User: One lysine near the C-terminus of this target, the protein component of bacterial ribonuclease P, draws hydrogen bonds from both chains of my starting antibody Fv. What surrounds it?

Target: MLAKDIKLSRKDNIREIIEKGTEIRSSYFVIKISPSDSDHTKFAVVVSSKISKKAVERNKLRRRIYEIIRLNLNKFSIEPAEKIVILTRSRAISASYKTLENELIKIL

Starting Fv: VH: EVQLVESGGGLVKPGGSLRLSCAASGYNFTKDFMHWVRQAPGKGLEWIGYIKPLKGTTHYNEKFKTRFTISVDKAKNSAYLQMNSLRAEDTAVYYCTRRNRRGLTFDYWGQGTLVTVSS VL: DIQMTQSPSSLSASVGDRVTITCRASEDVANAVAWYQQKPGKVPKLLIYDASKLQTGVPSRFSGTGSGTDYTLTISSLQPEDVATYFCQQHVSVTATFGQGTKLEIK

Advisor: All the structures and binding changes discussed here come from a computational model, not from observation. H: and L: mark the antibody's heavy and light chains, numbered sequentially, and target residues have no prefix.

That lysine is K106, in a helix with N102, E103 and I105. H:Y50, H:R99 and L:S93 hydrogen-bond to it, each through a backbone group. Nearby, CDR-H2 meets N74 and K75, CDR-H3 reaches I24, S77 and E82, and CDR-L1 pairs with R91. Each trial modifies the best design so far, the parent.

User: What does L:A32F do?

Advisor: It is predicted to be strongly deleterious. The alanine, in CDR-L1, only grazes R25, and with phenylalanine the antibody has no reliable placement. The ring may be hard to accommodate in this parent, but there are no contacts to confirm that.

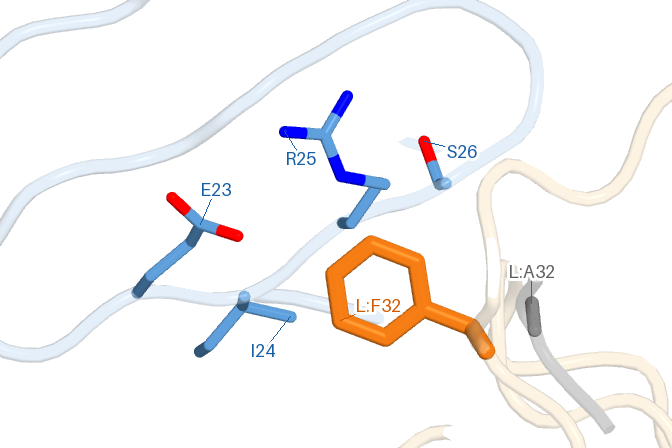
L:A32F is laid onto the parent's pose near R25 and S26, with the old side chain gray, the new one orange and target residues blue. Only one of the repeated predictions is pictured each time, with dashes for its possible hydrogen bonds; the text goes by what most predictions agree on, which may be fewer bonds.

User: And H:K55N, in CDR-H2?

Advisor: The modelled interaction gets stronger. The lysine rests against N74, whereas asparagine hydrogen-bonds to the backbone of N74 and F76. Neighbouring H:L54 settles against S77 and E79, although H:H59 leaves N102. A short, neutral amide probably suits this exposed backbone better than a long cation near K75. This variant becomes the parent.

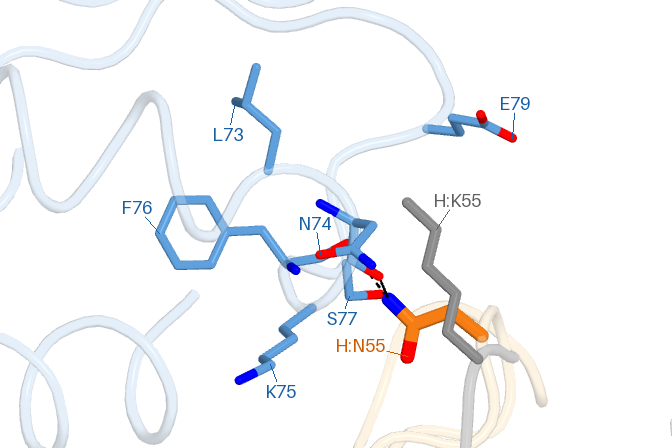
H:K55N is shown with N74, K75, F76, S77 and E79.

User: What about H:F33Y together with H:Y50R?

Advisor: The pair is predicted to diminish binding sharply. The antibody adopts a different pose, in which CDR-H1 position 33 gives up its packing on S77 and merely brushes K75 and I105. H:R50 hydrogen-bonds to the K106 backbone, replacing the tyrosine's packing on that residue. Neither substitution can be blamed individually.

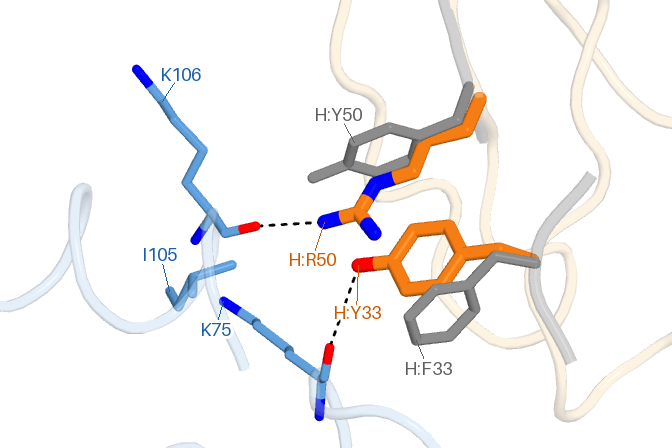
H:F33Y and H:Y50R appear with K75, I105 and K106, the old binder laid onto the new pose.

User: Suppose I combine H:T30N, H:K52Y and H:R102F.

Advisor: That design is far less likely to bind, by the model. In the parent, H:T30 skims S77, H:R102 lies against T22, and H:K52 hydrogen-bonds to the backbone of K75 and I105. The variant has no dependable pose. Tyrosine cannot reproduce lysine's compact group of hydrogen-bond donors, which is one possible cause.

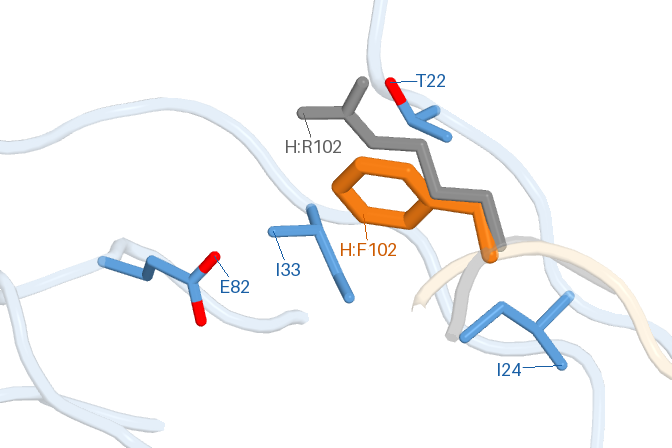
H:R102F is laid onto the parent's pose beside T22, I24, I33 and E82.

User: How does H:T57Q fare?

Advisor: It is predicted to be deleterious. The threonine, in CDR-H2, both packs against K75 and hydrogen-bonds to its backbone, while glutamine keeps only the packing. The bonds from H:N55 to N74 and from L:S93 to K106 also go. H:Y50 and H:H59 gain contacts with K106, but these apparently do not compensate.

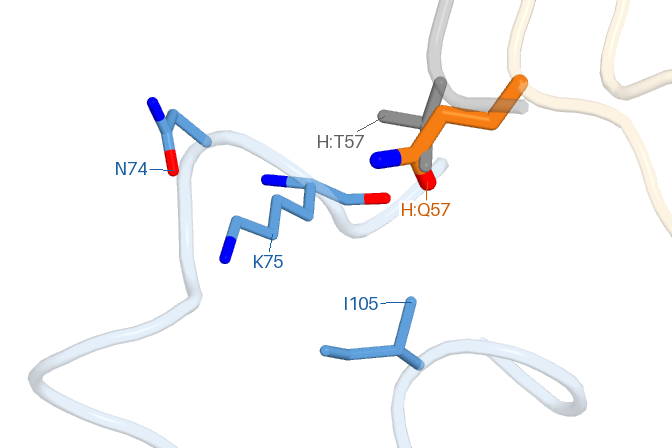
H:T57Q is shown beside N74, K75 and I105.

User: What happens with H:R101M, L:S93Y and L:V94W?

Advisor: The modelled interaction gets much weaker. Methionine loses the CDR-H3 arginine's salt bridge with E82 and its hydrogen bond to the S77 backbone. In CDR-L3, the smaller residues had bonded to K106 and E103, but the aromatics sit elsewhere, L:Y93 on R25 and L:W94 on I24 and I107. The pose shifts, so the new packing seems to come at the expense of several polar anchors.

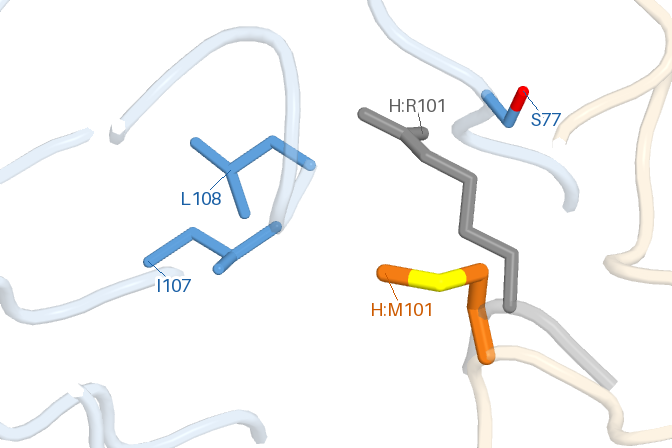
H:R101M appears near S77, I107 and L108, the old binder laid onto the new pose.

User: And H:K52T with L:S93P?

Advisor: Predicted binding falls steeply, and the model cannot settle on a pose. Threonine is probably too short to bridge the backbone of K75 and I105 as lysine does. Proline may distort the stretch of CDR-L3 whose backbone bonds to K106. Either could be responsible.

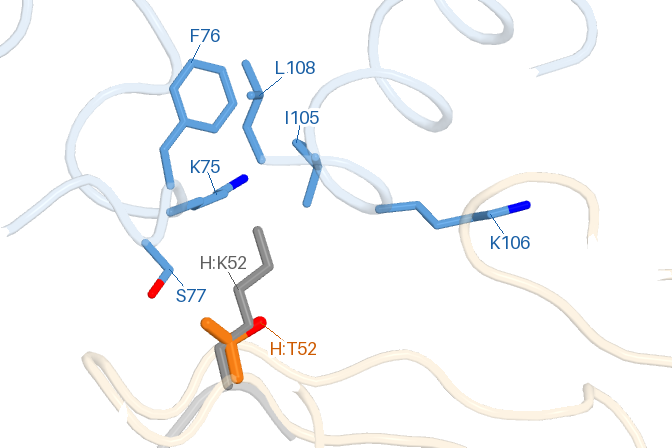
H:K52T is laid onto the parent's pose among K75, F76, S77, I105 and K106.

User: What about H:Y50W and L:V94I?

Advisor: They are predicted to be highly deleterious together. H:Y50 leans on K106, while L:V94 packs against N102 and K106 and bonds to E103 through its backbone. No trustworthy pose emerges with the larger side chains, perhaps because space along this helix is tight.

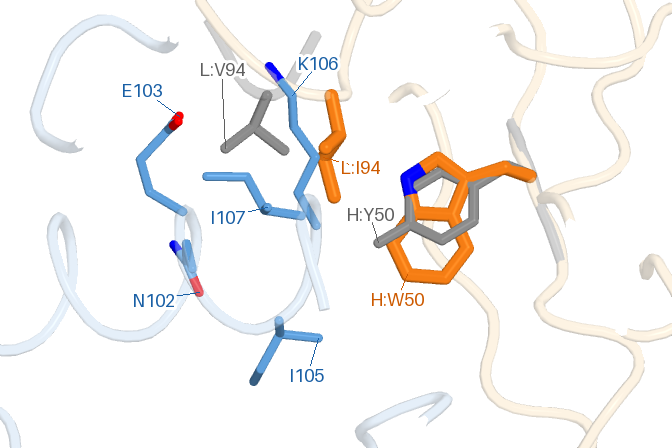
L:V94I and H:Y50W are laid onto the parent's pose beside N102, E103, I105 and K106.

User: How do H:F33M and L:E27K work out?

Advisor: By the model, this variant is much less likely to bind. It lacks the ring that lies on S77, and it turns R91's salt-bridge partner in CDR-L1 into a like charge. Repulsion is plausible, but the placement is too uncertain to separate the two effects.

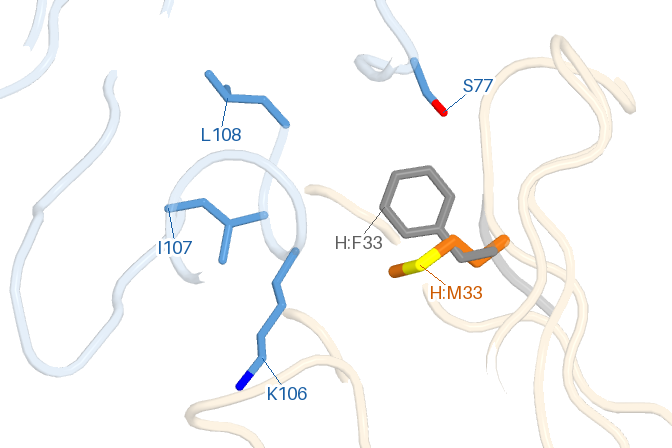
H:F33M is shown with S77, K106, I107 and L108.

User: What if H:T57Y, L:A30E and L:A32F go in together?

Advisor: The combination is predicted to boost binding. L:A30 hardly reaches R89, but glutamate forms salt bridges with both R89 and R91 and hydrogen-bonds to S27. L:F32 lies across R25, S26 and S27, where the alanine had no lasting contact. H:Y57 gives up threonine's hydrogen bond but packs on I105 as well as K75. All three carry forward into the new parent.

User: Isn't that the same L:A32F as in the first trial?

Advisor: Yes, so its effect depends on context. The glutamate might hold CDR-L1 where the ring fits, but the heavy chain has changed too, and no trial isolates the cause.

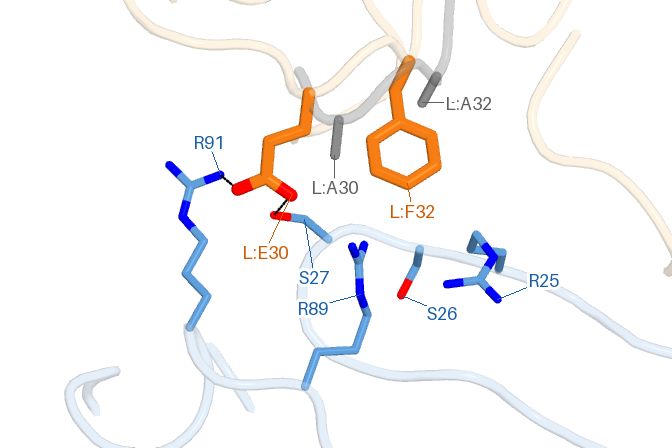
L:A30E and L:A32F are shown with R25, S26, S27, R89 and R91.

User: What do H:Y50N and L:F32Y do?

Advisor: They greatly weaken the modelled interaction, leaving no credible pose. In this parent, H:Y50 only grazes I105 and K106, while L:F32 packs closely on R25 through S27. The added hydroxyl may not fit, or H:Y50 may support the neighbouring loops. The contacts do not decide it.

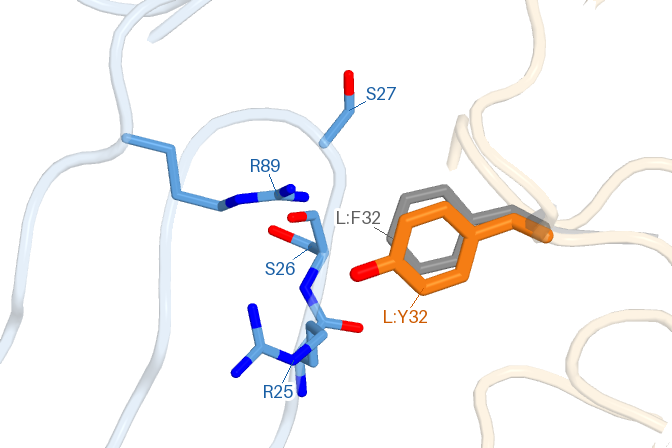
L:F32Y is laid onto the parent's pose near R25, S26, S27 and R89.

User: Consider H:R99L, L:E27L and L:S93D.

Advisor: That set is predicted to be severely deleterious. The leucines forfeit H:R99's hydrogen bond to the K106 backbone and L:E27's salt bridge with R91. L:D93 gains a salt bridge with K106, where serine had only a glancing contact, but it also sits near the like-charged E103. H:R101 loses E82 as well, so the one new charge pair comes with several likely costs.

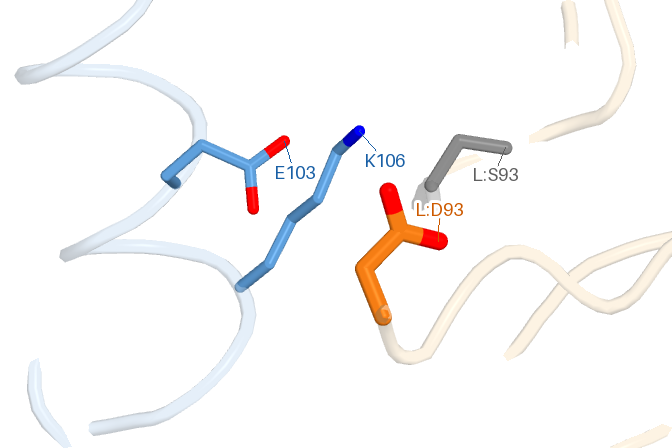
L:S93D appears with E103 and K106, the old binder laid onto the new pose.

User: What about H:R101L alone?

Advisor: It is predicted to diminish binding markedly. Leucine packs on I24, but it can supply neither arginine's salt bridge with E82 nor its hydrogen bond to the S77 backbone. H:R99 also lets go of K106. As a single substitution, this is good evidence that the model favors a long, positive hydrogen-bond donor here, consistent with the trial containing methionine.

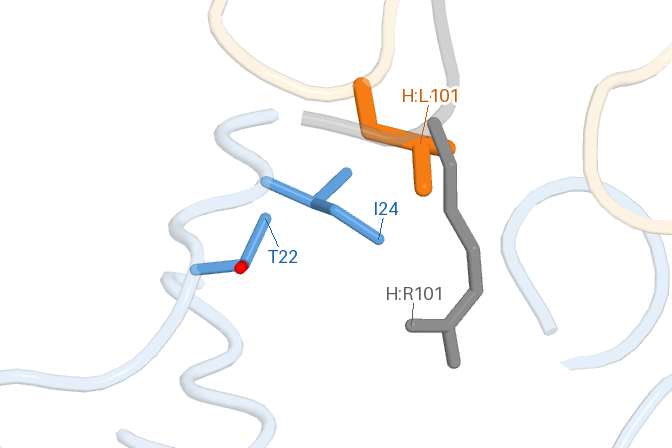
H:R101L appears near T22 and I24, the old binder laid onto the new pose.

User: And H:L104D with L:F32D?

Advisor: The modelled interaction gets weaker. H:D104, in CDR-H3, forms a salt bridge with K106, and L:D32 hydrogen-bonds to S27. However, the leucine and phenylalanine had covered I24 through S27, and that packing disappears, along with L:E30's bridge to R89. This stretch seems to prefer nonpolar cover to small acids.

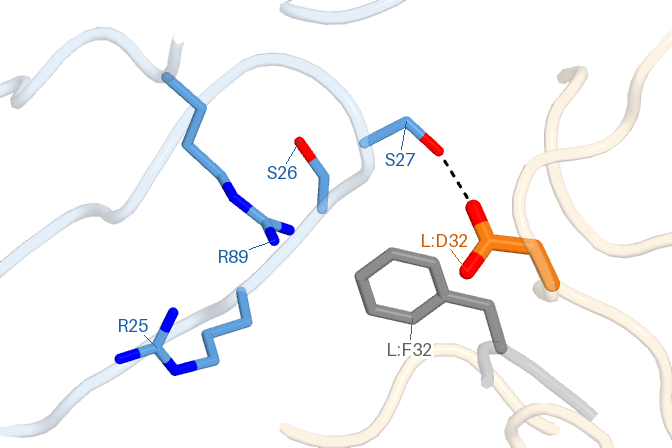
L:F32D is shown with R25, S26, S27 and R89.

User: How about H:R102E plus L:A96Y?

Advisor: Together they are predicted to be beneficial. H:E102 rests on T22 just as the arginine did, so the contacts reveal no role for the charge reversal. In CDR-L3, tyrosine packs against K106, which the alanine did not steadily touch, and L:H91 gains a backbone hydrogen bond to that lysine. A ring against lysine's long hydrocarbon stem is a plausible gain, though the substitutions are not tested separately. Both stay in the parent.

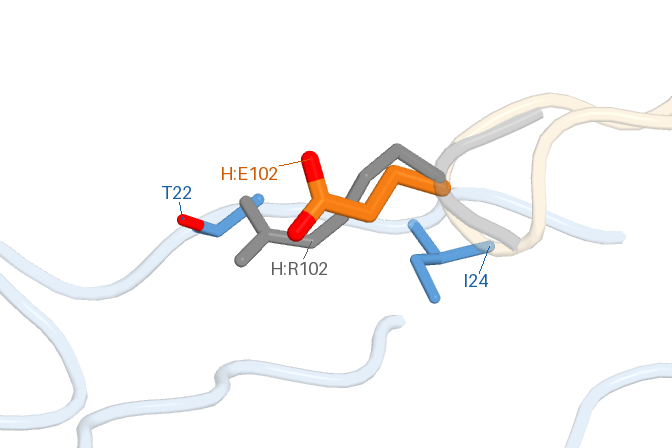
H:R102E is shown beside T22 and I24.

User: What comes of H:Y57R, H:R99E and L:F32I?

Advisor: The design is less likely to bind, by the model. It takes a different pose, with H:R57 contacting L108 instead of K75 and I105. H:E99 has no stable partner to replace the K106 backbone, and L:I32 leaves R25 through S27 and just brushes Y28 and T99. Three separate footholds change, so the cause is unresolved.

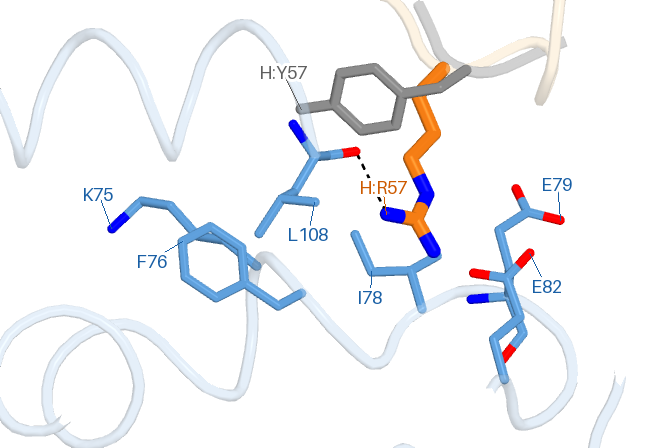
H:Y57R appears with K75, F76, E79 and L108, the old binder laid onto the new pose.

User: And H:K31V, H:F33L and L:Y96R?

Advisor: Predicted binding drops a long way. Position 31, in CDR-H1, stays at the fringe near S77 with either residue. H:L33 only skims S77, where the ring packed, and L:R96 loses the tyrosine's contact with K106, possibly through charge repulsion. L:S93's bond to K106 and L:V94's packing on N102 go too.

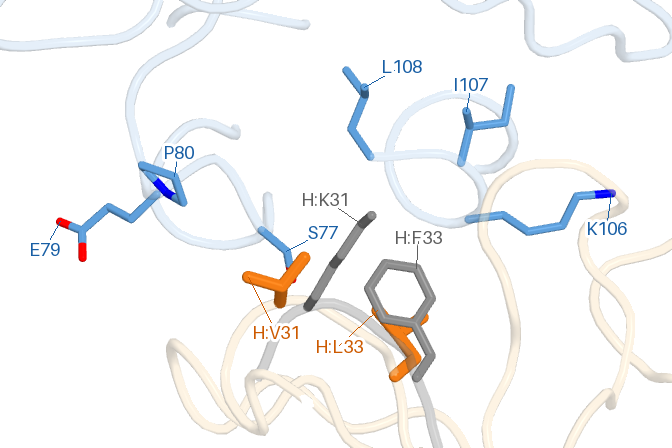
H:F33L and H:K31V are shown with S77, E79, K106 and I107.

User: Which design is best overall?

Advisor: The one carrying H:K55N, H:T57Y, H:R102E, L:A30E, L:A32F and L:A96Y. It has a confidently modelled interface and is predicted to bind far better than the starting Fv.

Final Fv: VH: EVQLVESGGGLVKPGGSLRLSCAASGYNFTKDFMHWVRQAPGKGLEWIGYIKPLNGYTHYNEKFKTRFTISVDKAKNSAYLQMNSLRAEDTAVYYCTRRNREGLTFDYWGQGTLVTVSS VL: DIQMTQSPSSLSASVGDRVTITCRASEDVENFVAWYQQKPGKVPKLLIYDASKLQTGVPSRFSGTGSGTDYTLTISSLQPEDVATYFCQQHVSVTYTFGQGTKLEIK

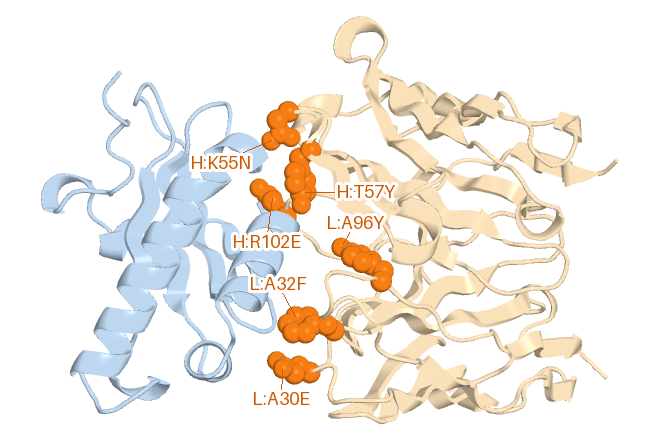
The final complex shows the target in pale blue, the binder in pale orange, and side chains that differ from the start as orange spheres.

User: So what does this target want from a binder?

Advisor: The predictions favor surrounding K106 with backbone-mediated hydrogen bonds from H:R99, L:H91 and L:S93, and with packing from L:V94 and L:Y96. Along N74 to S77, they favor donors to the target's backbone: lysine at H:52, asparagine at H:55 and arginine at H:101, which also pairs with E82. The evidence is most direct for H:N55 and H:R101, each tested alone.

They also favor an acid at L:30 facing R89 and R91, and aromatic rings at H:33 on S77, at H:57 on K75 and I105, and at L:32 on R25 through S27. That last ring is favored only in the company of other substitutions.

The model disfavors hydrophobic replacements for H:R101 and glutamine for the threonine at H:57. With less certainty, since these changes come in groups, it also disfavors replacing H:K52, adding bulk at L:94, placing positive charges opposite R91 or K106, and giving up existing packing or hydrogen bonds for a salt bridge to K106.